The target is a bacterial TerB family tellurite resistance protein.

Target sequence: MDKFQAIFEILYFMAAVDGDVDPREIDVINTFLDANYGNVNFDAREVAASLMTLTADGMVEELTRAAIAFKNSSTAKDRTTVLDFALQLIAADGRITESERKLFLILGSLWNIDMPSYLASKGL

Starting minibinder: SELEKLLGKLRRQLAKLKVYRMNAVQSYSMLTERAKEEGDEEKAEKYYEKMKEKYEEYTELIEEKAKEVEEVVEELNQ

Folding the sequences together gives this model.
């Protein structure tokens, strides 16, 4: 899996865990990737459409695959940058849902990050 | 109450729009700067104009959502 598609899938799942994602949020995610990583080699709308067809088990499997792919192709700073951006989008009002918190905990487990401490440092 | 649930939803939507505006400005500013460093002034101008377009687009949406929030707050205070 392409490194930048992995980031997009992680951010998409974080944004979509409680329902459909706003198309404007997809645009923001894609622009963030362009600005930080340059020209990306995937169609974000086509990927999002494919992810929308997954079952709950399929979503967990795909998130896990994307998280591992990004861990294997990134630095710890890269992963923190992605987490910080994810929190800006998800916790815009200073809160996260229980479902969103669980996804952060899964990422923490896969990336060896003390996620409870990270979230607490952000007031969450 | 129904109004309190609606207010919560509208406030979350308002907060998200402000984040979208902030991230769009930041991202297009980075792209503008990169194009200038590459010596591509035409590309830099395109990104700068896109930044302004997105700022105005989100500002309008923010103002509309803020008005919706105010209307619900007024209903709750009656």
């Amino acid at each position: 899996m392409d490194k930048f598609q992995a980031i997009f899938e992680i951010l998409y799942f974080m944004a979509a865990v409680d329902g459909d994602v706003d198309p404007r949020e997809i645009d923001v995610i894609n622009t963030f990737l362009d600005a930080n990583y340059g020209n990306v080699n995937f169609d974000a709308r086509e990927v999002a459409a494919s992810l929308m067809t997954l079952t709950a088990d399929g979503m967990v499997e795909e998130l896990t695959r994307a998280a591992i792919a990004f861990k294997n192709s990134s630095t710890a700073k890269d992963r923190t940058t992605v987490l910080d951006f994810a929190l800006q989008l998800i916790a815009a009002d200073g809160r996260i849902t229980e479902s969103e918190r669980k996804l952060f905990l899964i990422l923490g487990s896969l990336w060896n990050i003390d996620m409870p401490s990270y979230l607490a440092s952000k007031g969450l | 109450s129904e109004l309190e649930k609606l207010l919560g939803k509208l406030r979350r939507q308002l907060a998200k729009l402000k984040v979208y505006r902030m991230n769009a400005v930041q991202s297009y500013s980075m792209l503008t700067e990169r194009a200038k460093e590459e010596g591509d002034e035409e590309k830099a101008e395109k990104y700068y104009e896109k930044m302004k377009e997105k700022y105005e687009e989100y500002t309008e949406l923010i103002e509309e959502k803020a008005k919706e929030v105010e209307e619900v707050v007024e209903e709750l205070n009656q």

Every structure and binding effect we discuss, however plausible, is computed rather than measured.

## Trial 1: Position 69

Upon changing V to I at position 69, the complex is predicted to form about as readily. This site on the binder's second helix makes no lasting contact with the target, with or without the extra methyl group. The starting design remains our reference, the best so far, on which each trial builds.

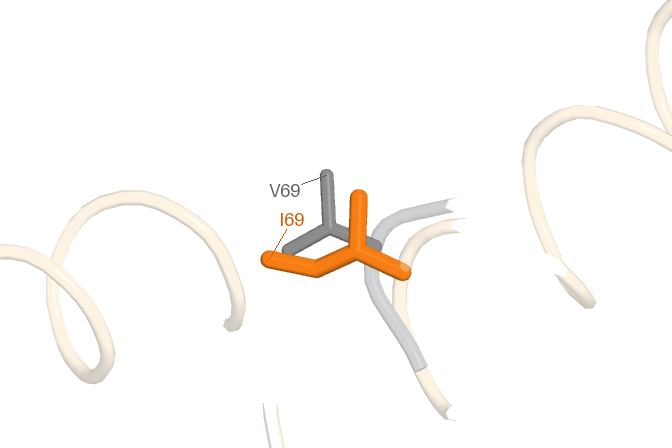
V to I at position 69, with the old side chain gray and the new orange; target residues, blue in close-ups, are too distant to appear here. Here and below, any dashes link polar atoms that lie close in one sampled model; the text follows the consensus of the predictions, so the two can differ.

## Trial 2: Position 58

Predicted affinity for Y to E at position 58: severely compromised. On the second helix, Y58 rests against the target's R24. Glutamate forms a salt bridge with that arginine, which sounds attractive, but an exposed charge pair may be poor compensation for a broad aromatic surface. Elsewhere, binder L31 gains contact with target D34, while binder V19 loses target L89. We keep tyrosine.

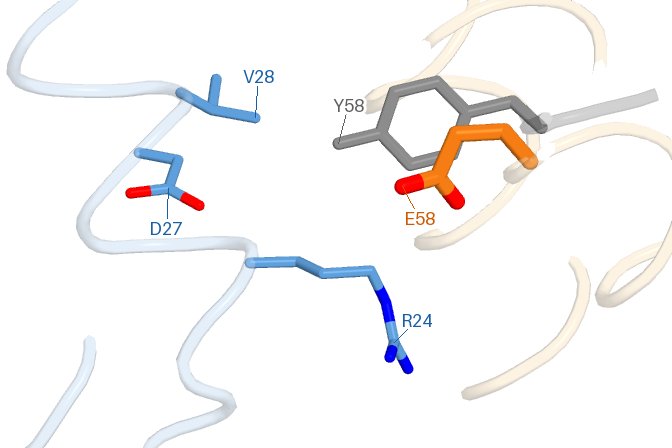
Y to E at position 58, beside target R24, D27 and V28.

## Trial 3: Position 31

If we introduce L to K at position 31, the predicted verdict for binding is major impairment. In the reference, this first-helix leucine lies against target A35. With lysine, the binder cannot be placed reliably, so we have no new contacts to read. Possibly a charge is unwelcome over that small nonpolar patch. Leucine stays.

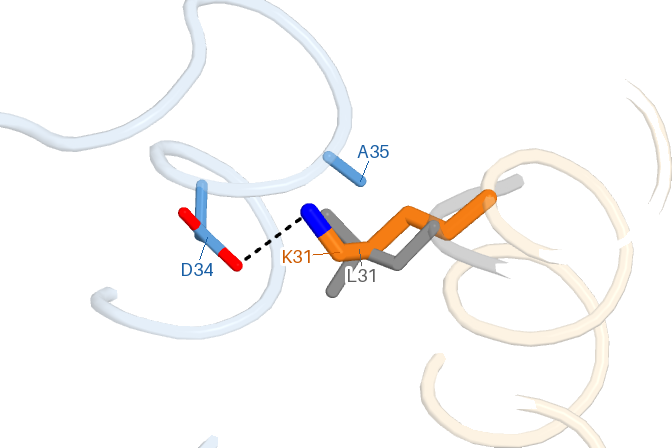
L to K at position 31, near target D34 and A35.

## Trial 4: Position 20

Think of Y to W at position 20 as an upgrade to predicted binding. From the first helix, tyrosine touches target R24, E25, V28 and L89, and hydrogen bonds to E25. Tryptophan gives up that bond and the L89 contact, keeps the other packing and reaches target D22. Its larger ring system may cover this surface well enough to outweigh the losses. This design becomes the reference.

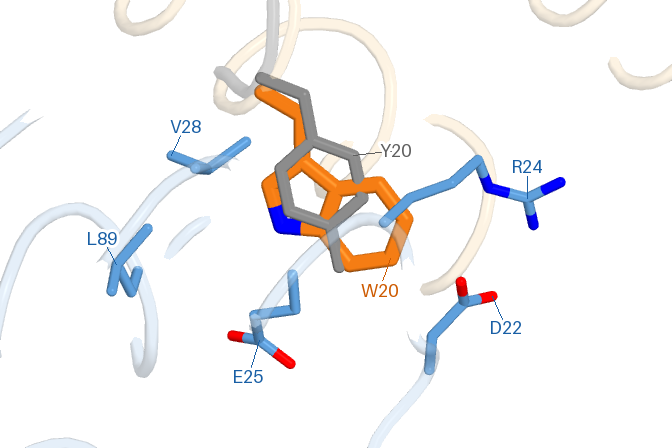
Y to W at position 20, among target D22, R24, E25, V28 and L89.

## Trial 5: Positions 12, 28 and 58

Upon changing R to N at position 12, Y to F at position 28 and Y to E at position 58, the complex is expected to form far less readily. Binder R12 makes salt bridges with target D93 and E100 and a hydrogen bond to the I90 backbone; asparagine offers only a hydrogen bond to D93. Binder F28 preserves the contact with target T31, but E58 only grazes target R24, and binder K16 loses its salt bridge to target E25.

Glutamate at 58 is already a suspect from its own trial, though we cannot divide the blame here. The reference stands.

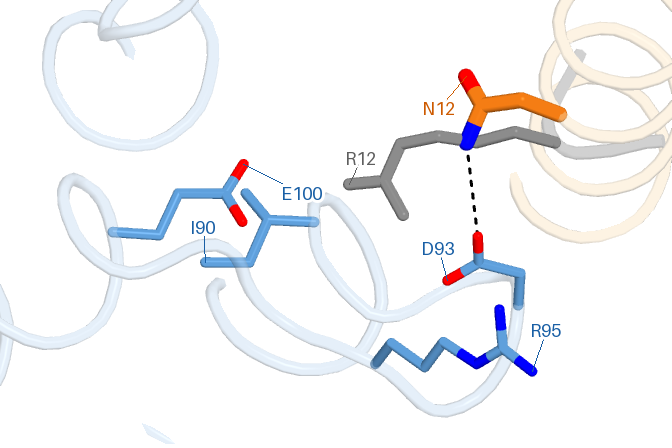
R to N at position 12, with target I90, D93, R95 and E100.

## Trial 6: Positions 26, 34 and 38

Modelled affinity for Q to K at position 26, R to K at position 34 and E to A at position 38: improved. All lie on the first helix, where positions 26 and 38 have no persistent target contact before or after. Binder R34 hydrogen bonds to the backbone of target D34 and A35, and lysine keeps just the A35 bond. The contacts don't explain the gain, and no single edit can claim it. All three pass into the new reference.

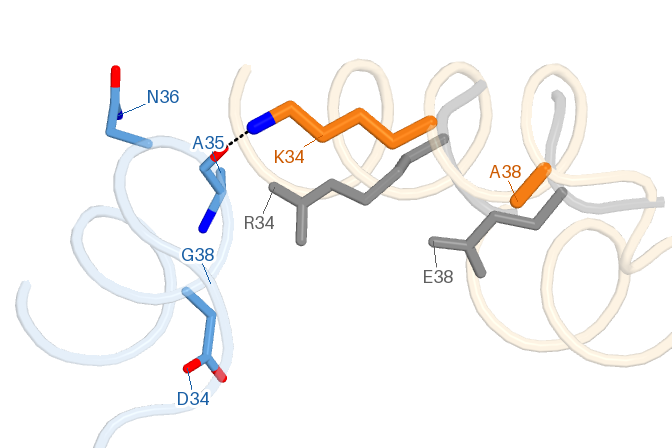
R to K at position 34 and E to A at position 38, with target D34, A35, N36 and G38.

## Trial 7: Position 15

If we introduce A to W at position 15, the computed verdict is impaired binding. This first-helix alanine sits against A92 and D93 in a target loop. Tryptophan keeps both and adds packing and a backbone hydrogen bond with target A91. But look at its neighbours: binder R12 loses its salt bridge to target D93, and binder V19 comes away from target Q88 and A92. The bulk probably crowds them, and we keep alanine.

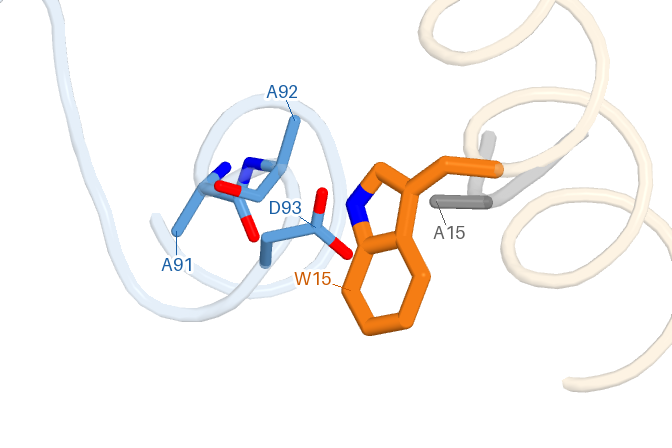
A to W at position 15, beside target A91, A92 and D93.

## Trial 8: Position 78

Think of Q to N at position 78 as a neutral edit for predicted binding. This is the binder's last residue, outside the helices, and neither amide settles against the target. Shortening it seems to matter little, and the reference keeps glutamine.

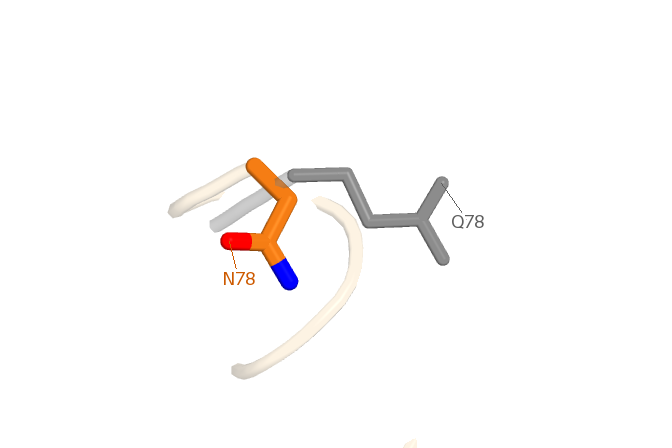
Q to N at position 78, with no target residue near enough to draw.

## Trial 9: Position 12

Upon changing R to K at position 12, the modelled complex forms about as readily. Lysine still leans on target D93 from the first helix, but loses arginine's salt bridges to target D93 and E100 and its bond to the I90 backbone. So those links may matter less than they appear to, at least while a long, positive side chain remains. The reference retains arginine.

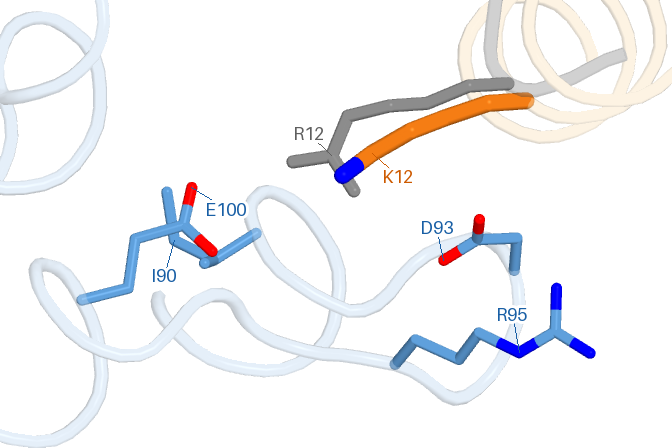
R to K at position 12, with target I90, D93, R95 and E100.

## Trial 10: Position 23

Expected affinity for N to L at position 23: essentially unaltered. Midway along the first helix, asparagine touches target F85 and hydrogen bonds to Q88. Leucine instead nestles against the target's hydrophobic V28, F85 and L89. Meanwhile binder K16 loses its links to target E25 and L89, and binder V19 loses target Q88. The gains and losses may cancel, and we stay with asparagine.

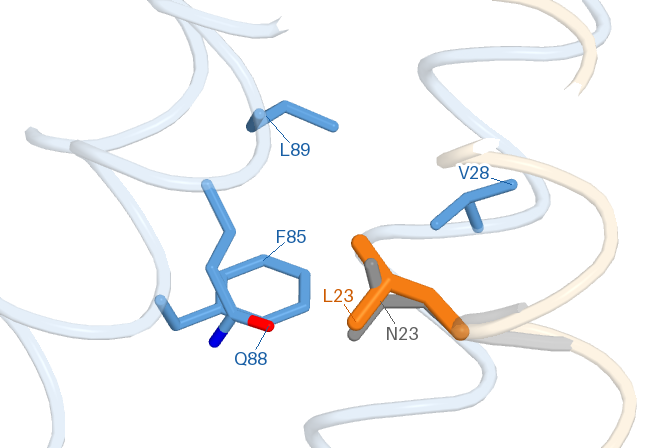
N to L at position 23, among target V28, F85, Q88 and L89.

## Trial 11: Position 30

If we introduce M to F at position 30, the predicted verdict for binding is impairment. In the reference, this first-helix methionine spans target A35 and N36. Phenylalanine touches only A35, and binder K34 loses its hydrogen bond to that residue's backbone. A rigid ring may fit here less comfortably than a flexible chain. Methionine stays.

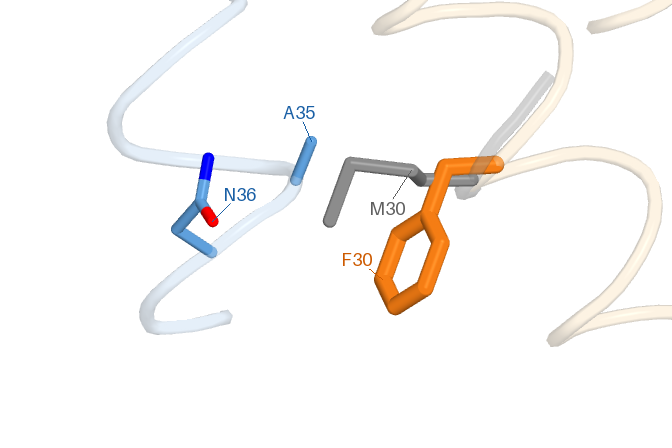
M to F at position 30, beside target A35 and N36.

## Trial 12: Position 16

Think of K to F at position 16 as a steep downgrade to modelled binding. From the first helix, lysine ties together two parts of the target, through a salt bridge to E25 and a hydrogen bond to the L89 backbone. Phenylalanine can make neither, and lies against target I90 and A92 instead. Binder R12 also loses its links to target I90 and E100, and binder V19 loses target L89.

Remember that K16's links also disappear with leucine at 23, at no clear predicted cost. The damage here may therefore involve the ring's bulk or the missing charge as well. We keep lysine.

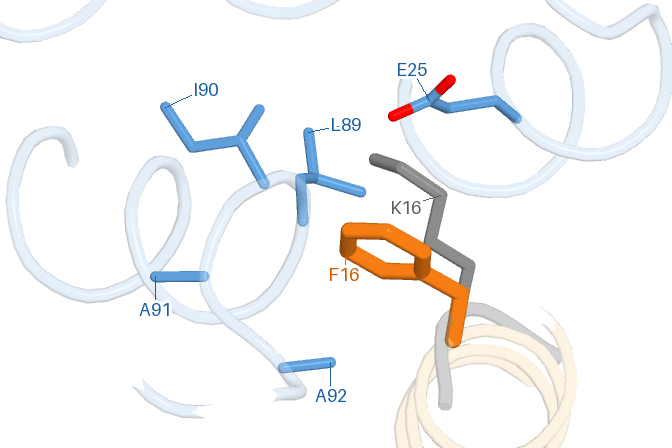
K to F at position 16, with target E25, L89, I90, A91 and A92.

## Trial 13: Position 27

Upon changing S to T at position 27, the complex is predicted to form far less readily. Serine on the first helix sits against target T31; with threonine, no dependable arrangement of the complex emerges. Perhaps there is no room for another methyl group, or the branched side chain suits the helix poorly. The reference keeps serine.

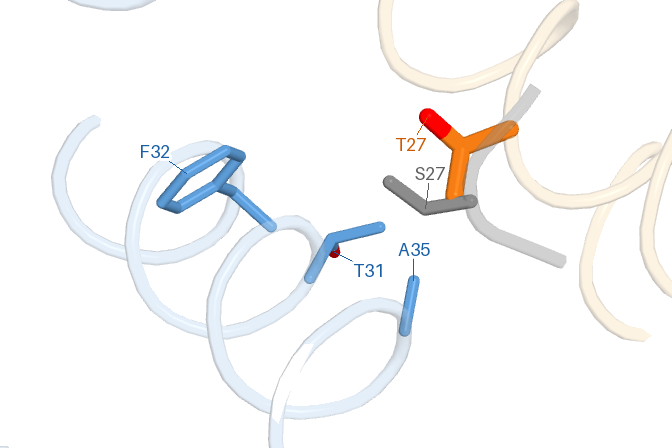
S to T at position 27, near target T31, F32 and A35.

## Trial 14: Positions 16, 17 and 28

Computed affinity for K to F at position 16, L to G at position 17 and Y to A at position 28: severely compromised. In the reference, K16 holds target E25 and L89, L17 just brushes target R24, and Y28 meets target T31. The edited binder's placement is too uncertain to interpret. Phenylalanine at 16 is costly alone, while glycine may loosen the helix and alanine offers less surface, but their shares are unknown. We carry none forward.

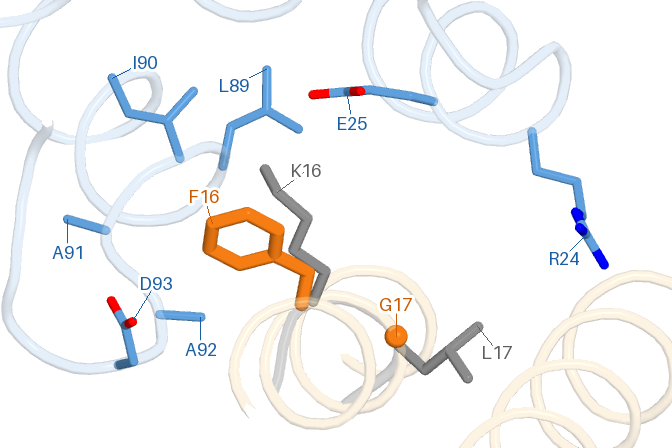
K to F at position 16 and L to G at position 17, with target R24, E25 and L89 through D93.

## Trial 15: Positions 28, 34 and 58

If we introduce Y to R at position 28, K to E at position 34 and Y to H at position 58, the expected verdict for binding is severe impairment. These edits replace the tyrosines lying against target T31 and R24, and reverse the charge of the lysine that bonds to the backbone of target A35. Glutamate's side chain cannot donate that bond, but without a trustworthy model of the new complex we cannot single out a cause. The reference stands.

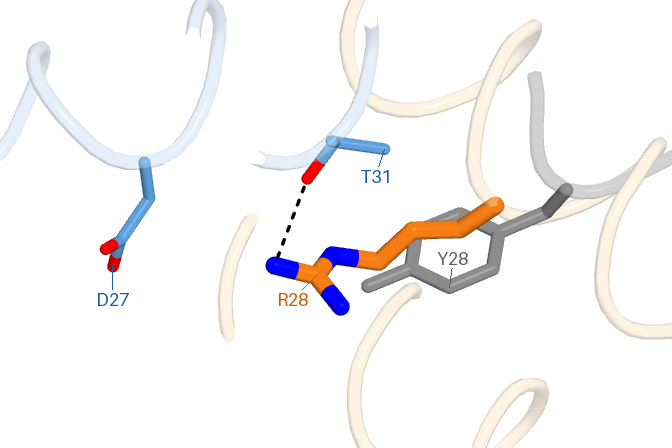
Y to R at position 28, beside target D27 and T31.

## Trial 16: Position 30

Think of M to L at position 30 as roughly neutral for predicted binding. Leucine keeps target A35 and gives up N36, just as phenylalanine does, but this time binder K34 holds on to its hydrogen bond. That suggests the N36 contact is dispensable, and that shape matters more. The reference retains methionine.

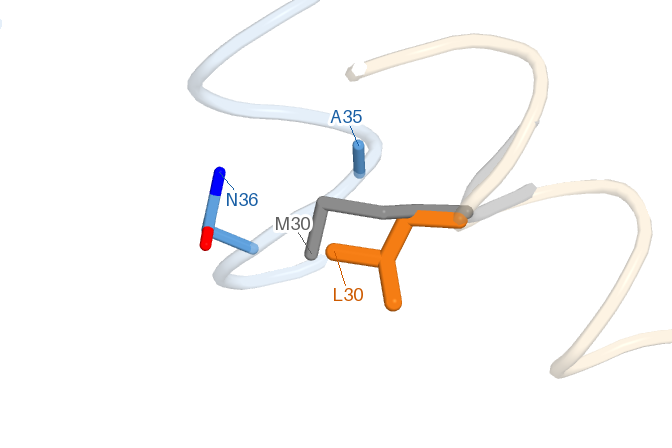
M to L at position 30, beside target A35 and N36.

## What this target wants

Our best design combines Y to W at position 20, Q to K at position 26, R to K at position 34 and E to A at position 38. It is predicted to bind far better than the start, with a confidently modelled interface.

Final sequence: SELEKLLGKLRRQLAKLKVWRMNAVKSYSMLTEKAKEAGDEEKAEKYYEKMKEKYEEYTELIEEKAKEVEEVVEELNQ

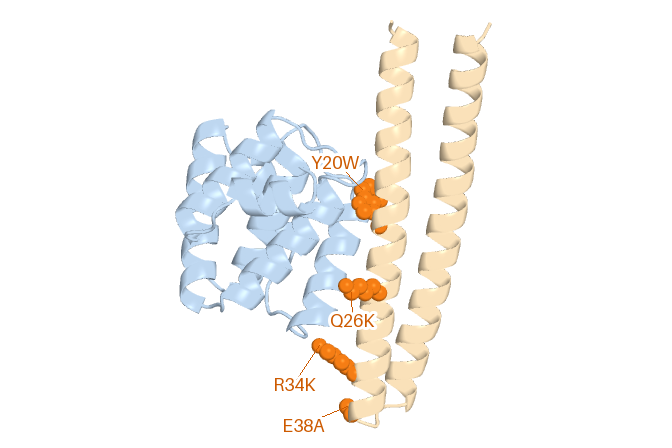
The whole final complex, with the target pale blue, the binder pale orange and side chains that differ from the start as orange spheres.

The binder's first helix carries most of the interface. There, the predictions favor tryptophan at 20 over target D22, R24, E25 and V28, and lysine at 16 between target E25 and L89. They favor small residues at 15 and 27, methionine or leucine at 30, and leucine at 31 against target A35. Position 12 accepts arginine or lysine, and 23 accepts asparagine or leucine. Binder K26, K34 and A38 are favored as a group.

On the second helix, the predictions favor tyrosine at 58 against target R24. Binder V19, Y28, K54 and L61 also contact the target, though no trial isolates their contributions.

The changes to avoid, by these predictions, are aromatic bulk at 15, 16 or 30, threonine at 27, lysine at 31 and glutamate at 58. Judge each new contact together with what it replaces and what it costs its neighbours.